# Minibinder variants against methylmalonyl-CoA epimerase

The target was methylmalonyl-CoA epimerase from Bacillota.

Target sequence: MFKVLGVDHIGIAVNDLDEVGKFWTEQIGIPCTGKEVVAEQKVETSFNPTPNGSEIELLAATDPTSPIAKFIEKNGGRGGIQHIALRVDNIENAIADLMAKGVKMIDEKPRYGAGGARIAFLHPKATHGVLLEICEHEDR

Starting binder sequence: GLSESDREYVESIRAAVEAGDEAALTTDAMFLFQNFGQGPTEADLDRLARMFSDYLSDPESREIMRRLAEKFAIEEEFEEIIRRID

Nothing was measured at the bench; all structures and binding outcomes here were computed predictions.

## Helices 1 and 2 opposite target K42 and K70

Following S12R and R47K in the starting design, predicted binding was reduced. Binder S12, on helix 1, had hydrogen-bonded to target K42 and rested against target T65, while binder R47, on helix 3, had formed a salt bridge with target E73. The variant could not be placed reliably. An arginine beside target K42 may have been repelled, but neither edit was tested alone. The start remained the incumbent.

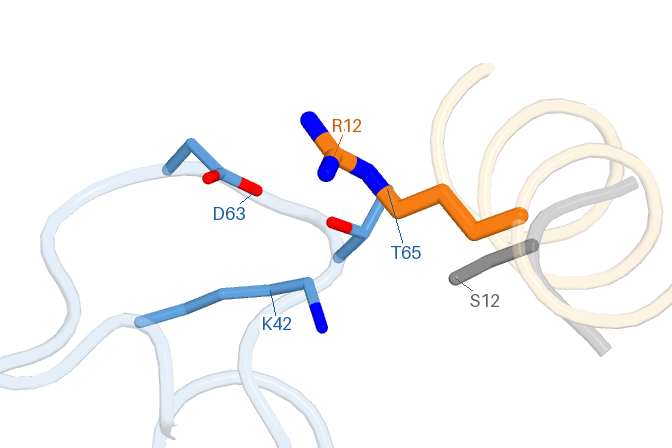
S12R beside target K42, D63 and T65, with the old side chain in gray, the new one in orange and target residues in blue. Dashes in these pictures mark polar contacts in a single prediction; a bond that most other predictions lack is treated as absent in the text.

The takeaway for E8K with F31Y was that predicted binding improved. Binder position 8, on helix 1, only grazed target P64 and T65 with either charge. On helix 2, binder Y31 lay against target K70 and K74 as the phenylalanine had, an aromatic ring suiting the long carbon stems of lysines. Hydrogen bonds from binder S5 to target K70 and binder N35 to target K74 disappeared, so the contacts did not explain the gain. This variant became the incumbent.

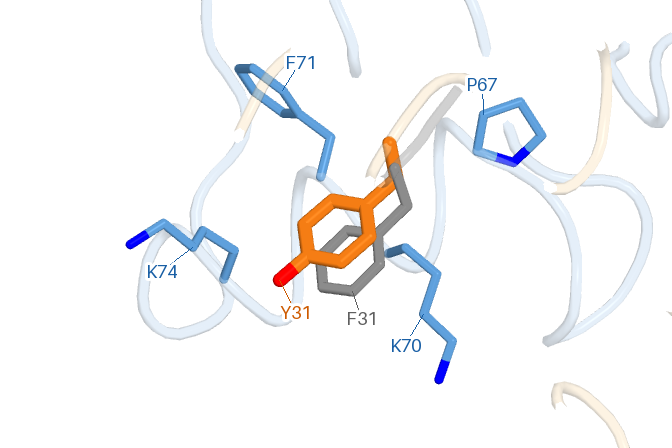
F31Y with target P67, K70, F71 and K74.

The binder with S12G and D28G was expected to bind far less avidly than the incumbent. No dependable complex emerged. Binder S12 had hydrogen-bonded to target K42, and binder D28, on helix 2, had paired with that lysine's charge. Glycine can supply neither side-chain interaction and tends to loosen helices, and either effect could have contributed.

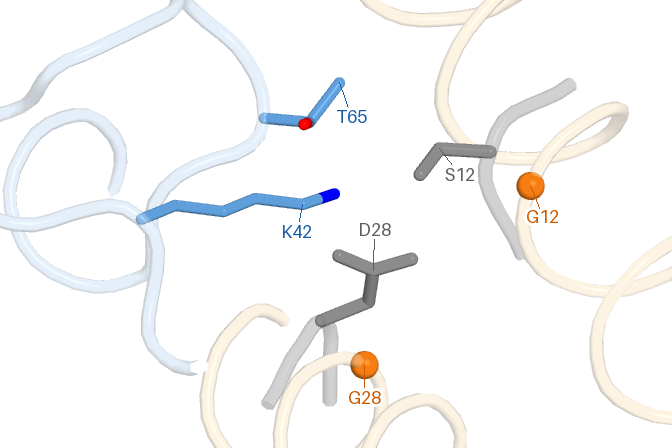
S12G and D28G with target K42 and T65.

## The loop and the helical contacts

Following A73D, modelled binding was sharply reduced. Binder A73, in the loop between helices 4 and 5, had leaned on target K104 and hydrogen-bonded through its backbone to target K125. An acid would seem to suit these lysines, but the variant's placement was uncertain and the loss went unexplained.

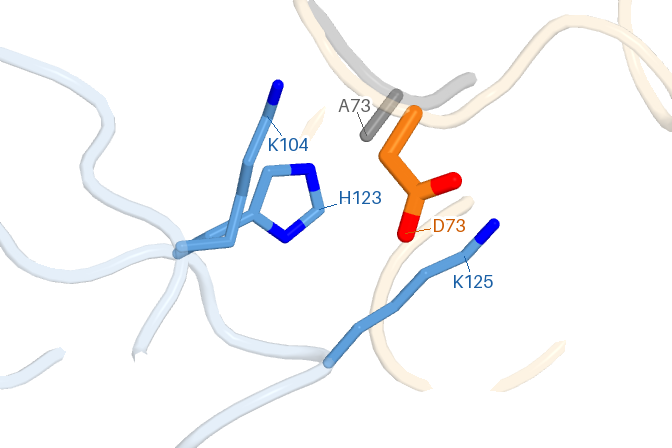
A73D with target K104, H123 and K125.

For K8L, the prediction was that binding deteriorated. The leucine settled against target P64, which the lysine had only brushed, and binder N35 regained its hydrogen bond to target K74. However, binder Q34 lost its packing against target F71, which may have outweighed those gains.

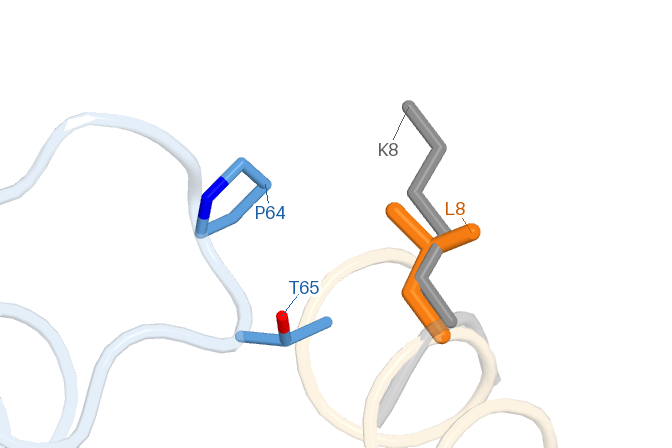
K8L with target P64 and T65.

With Q34V and I74E, the binder was predicted to bind much less avidly than the incumbent. Binder Q34, on helix 2, had fitted against target F71 and L131 and hydrogen-bonded to the backbone of target Q82. Binder I74, on helix 5, had only skimmed target H123 and K125. Valine lacks glutamine's reach and amide, a plausible cost, but the edits came together and yielded no trustworthy structure.

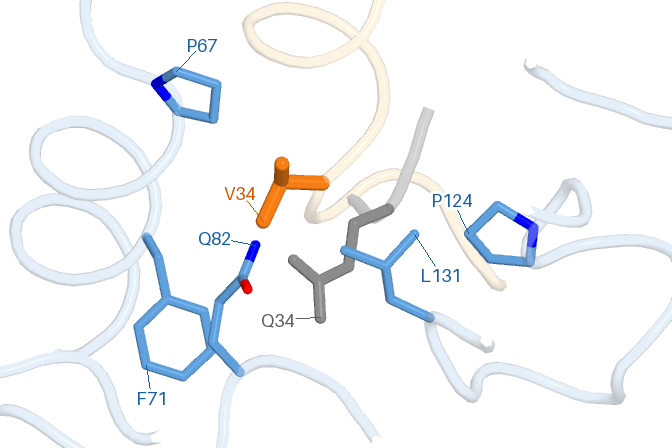
Q34V with target P67, F71, Q82, P124 and L131.

Following S5D and K71E, computed binding fell steeply. Binder S5, on helix 1, had made only glancing contact with target P64, K70 and E73, and binder K71, on helix 4, had hydrogen-bonded through its backbone to target K104. Both edits made the binder more negative, but without a reliable bound arrangement the cause stayed unclear.

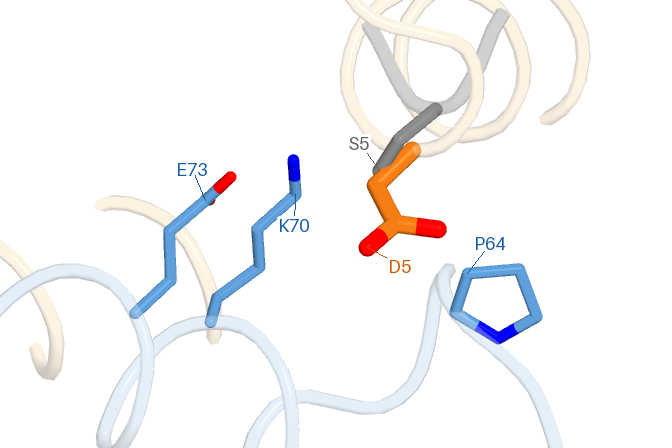
S5D with target P64, K70 and E73, the variant laid onto the earlier design's pose.

The upshot of Q38Y was that predicted binding deteriorated. Binder Q38, on helix 2, had nestled against target G129 and hydrogen-bonded to its backbone. The tyrosine covered target H128 and G129 but moved the bond to the H128 backbone, while binder F33 gained contact with target H123. The slimmer, flexible amide perhaps fitted this target loop better.

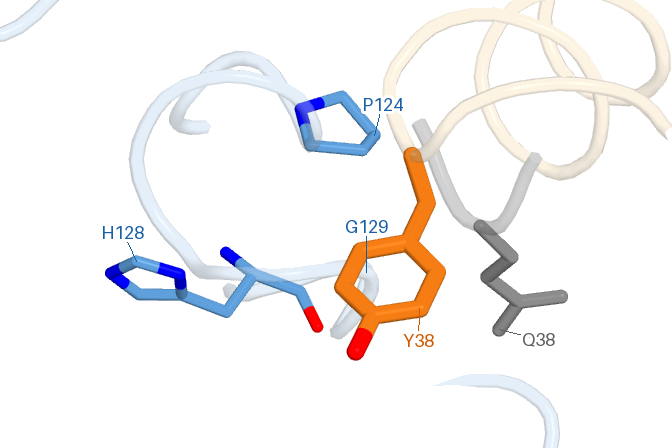
Q38Y with target P124, H128 and G129.

The binder carrying Y9R and F72M was expected to bind far more weakly than the incumbent. Binder Y9, on helix 1, had lain against target T65 and K70, and the backbone of binder F72, on helix 4, had hydrogen-bonded to target H123. The new contacts could not be resolved. A positive charge near target K70, or the loss of either ring, might have been responsible.

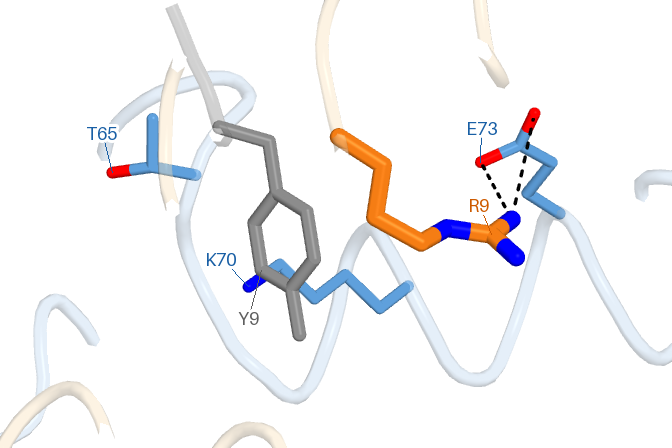
Y9R with target T65, K70 and E73.

## Binder positions 8, 35 and 73

Following K8L and A73D together, predicted binding was enhanced. Binder L8 only brushed target P64 and T65, as the lysine had, and binder D73 kept the alanine's contact with target K104 and backbone bond to target K125. Each edit alone had lost to this same incumbent, and the contacts did not explain the reversal. Both were carried forward in the new incumbent.

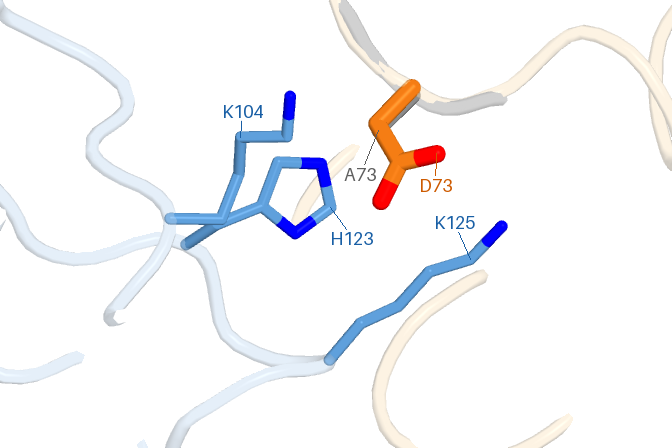
A73D beside target K104, H123 and K125.

The takeaway for N35L was that modelled binding improved greatly. Binder position 35, on helix 2, scarcely met target K74 before or after, but binder Y31, one turn away, gained packing against target P67. Leucine favors helices more than asparagine does, so it may have steadied this contact-rich segment. The variant became the incumbent.

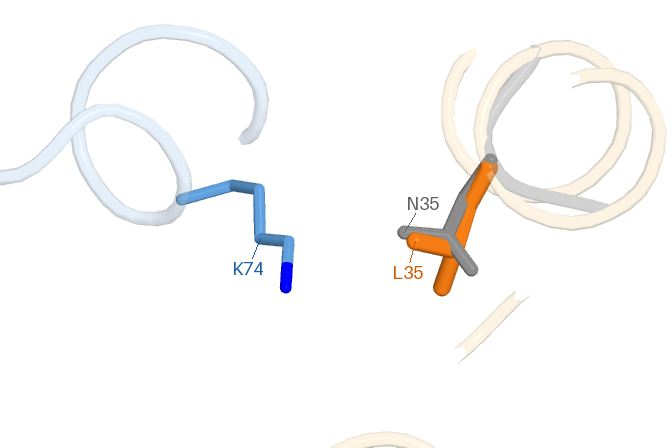
N35L with target K74.

The binder with D73G was predicted to bind about as avidly as the incumbent. Glycine gave up the packing against target K104 but kept the backbone bond to target K125, and binder R47 no longer sat near the like charge of target K70. The loop's side chain appeared dispensable in this setting, though the incumbent kept D73.

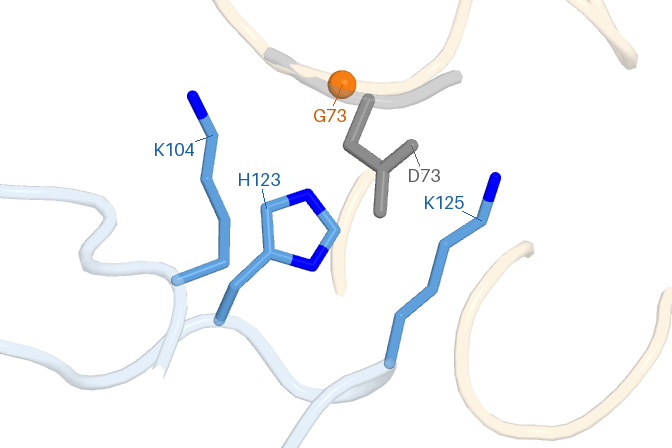
D73G with target K104, H123 and K125.

## The target's lysines and the patch around I106

Following D28Q, predicted binding was reduced. The salt bridge to target K42 gave way to a neutral hydrogen bond and packing, plus a bond to the backbone of target T65. Binder S12 and T27 lost their hydrogen bonds to target K42 and E40, respectively, although binder A23 and T26 reached target R111 and I106. The charge pair probably organized the surrounding polar network.

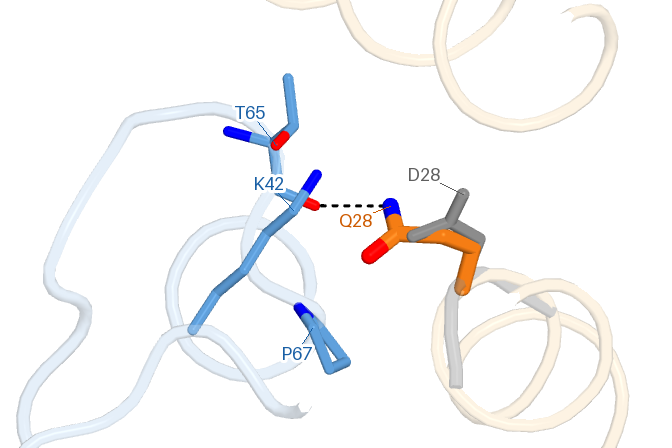
D28Q with target K42, T65 and P67.

For Y9F, the computed result was that binding held steady. Phenylalanine rested on target K70 as tyrosine had, suggesting that the ring mattered more than the hydroxyl. Binder T26 gained contact with target I106, while binder Y31 drew away from target P67. The edit was not kept.

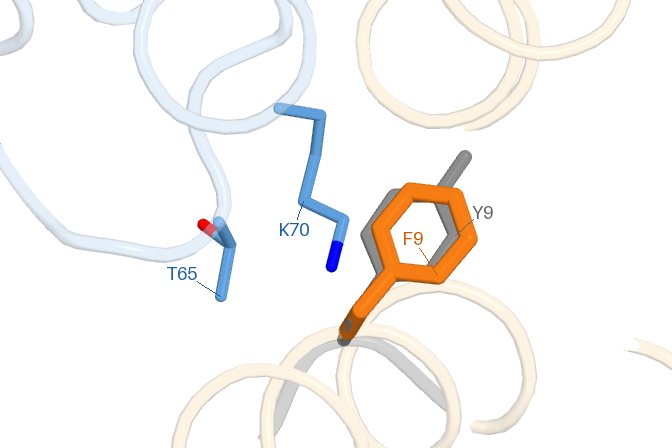
Y9F with target T65 and K70.

With F36Y, the binder was expected to bind far less avidly than the incumbent. Binder F36, on helix 2, had only grazed target K125, and the tyrosine made no lasting target contact. Binder Y31 left target P67, and hydrogen bonds from binder Q38 to target G129 and binder K71 to target K104 were lost. Such scattered changes suggested that the hydroxyl disturbed the binder's own packing.

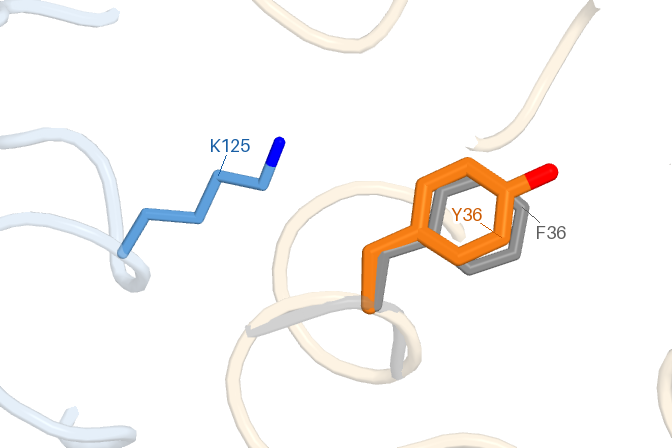
F36Y with target K125.

Following F33Q and I74L, modelled binding was greatly reduced. Binder F33, on helix 2, had covered target I106 and P124, whereas the glutamine met target I106 and H123. Binder L74 lost the isoleucine's faint contact with target K125. Despite gains elsewhere, binder M30 separated from target P67 and I106, and binder Y31 from target P67. A polar amide may have suited this hydrophobic patch poorly, though its effect was not isolated.

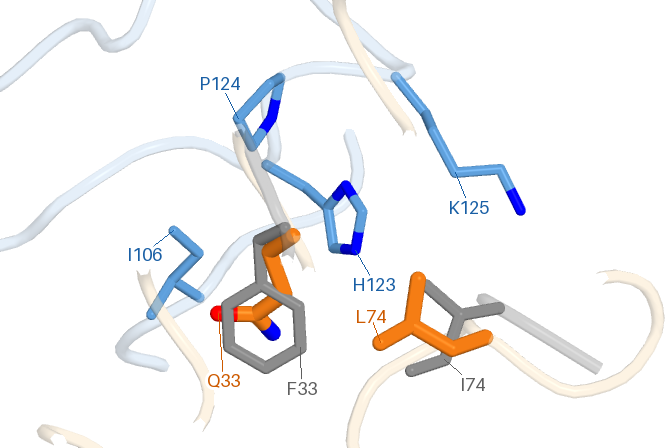
F33Q and I74L with target I106, H123, P124 and K125.

The upshot of S5Q with F33H was that predicted binding deteriorated. Binder position 5 traded a hydrogen bond to target E73 for packing and a hydrogen bond at the backbone of target P64. Binder H33 kept target I106 and bonded to target H123 but left target P124, while binder F72 lost its backbone bond to H123. A more polar residue at position 33 was again a possible cause, though S5Q may have contributed.

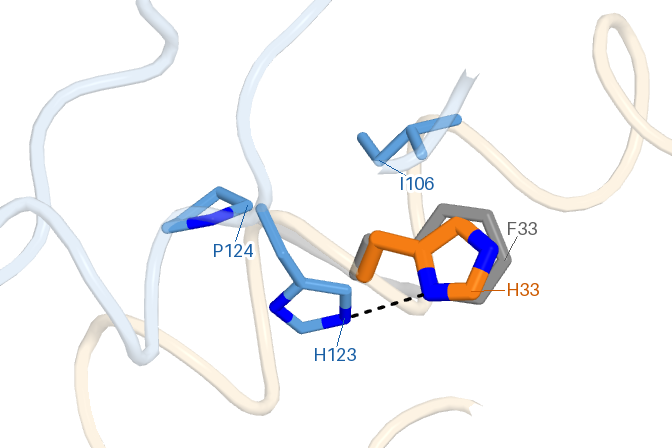
F33H with target I106, H123 and P124.

The binder with E77Y was predicted to bind less avidly than the incumbent. Binder E77, on helix 5, had formed a salt bridge with target K125, whereas the tyrosine found no stable partner. Binder D73 paired with that lysine instead, apparently without making up the loss.

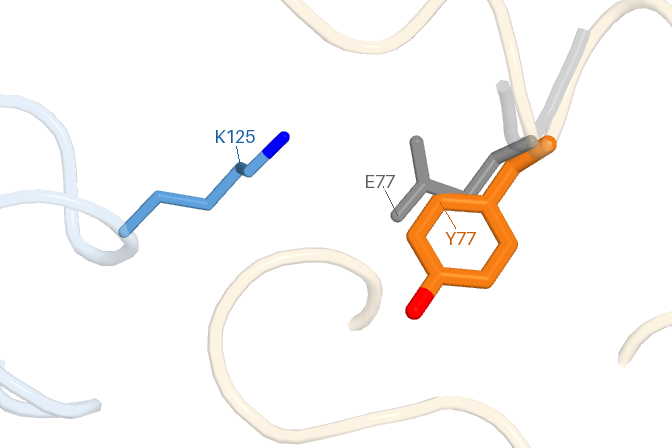
E77Y with target K125.

## The whole interface

The best design carried E8L, F31Y, N35L and A73D relative to the start and was predicted to bind far better, in a confidently modelled complex.

Final binder sequence: GLSESDRLYVESIRAAVEAGDEAALTTDAMYLFQLFGQGPTEADLDRLARMFSDYLSDPESREIMRRLAEKFDIEEEFEEIIRRID

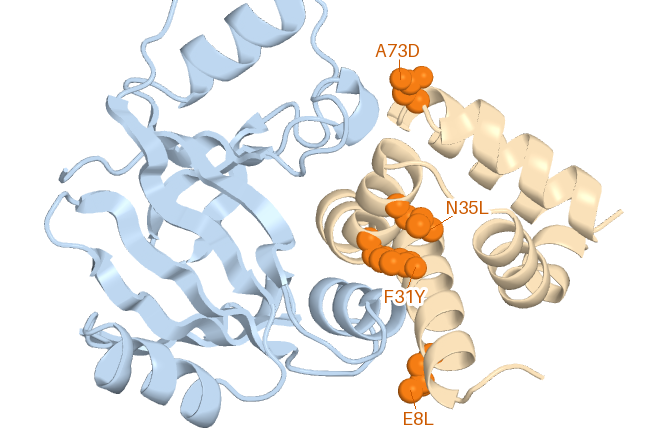
The final complex, with the target in pale blue, the binder in pale orange and side chains that differ from the start as orange spheres.

The predictions favored acids facing the target's lysines: binder D28 at target K42 and binder E77 at target K125. Binder D6 and D44 paired likewise with target K70 and K74 but were never edited. Aromatic rings at binder positions 9 and 31 lay along target K70, with tyrosine or phenylalanine serving about equally at position 9.

Helix 2 carried much of the favored interface. Hydrophobic binder M30 and F33 covered target P67, I106, F121, P124 and L131, while polar binder T27, Q34 and Q38 bonded to the target's backbone. Leucine at binder position 35 and phenylalanine at 36 were preferred despite hardly touching the target.

The predictions argued against neutralizing binder D28 or E77 and against tyrosine at binder positions 36 or 38. Paired edits warned, less conclusively, against polar residues at binder position 33, shortening binder Q34, and replacing the small, polar binder S12 with arginine or glycine.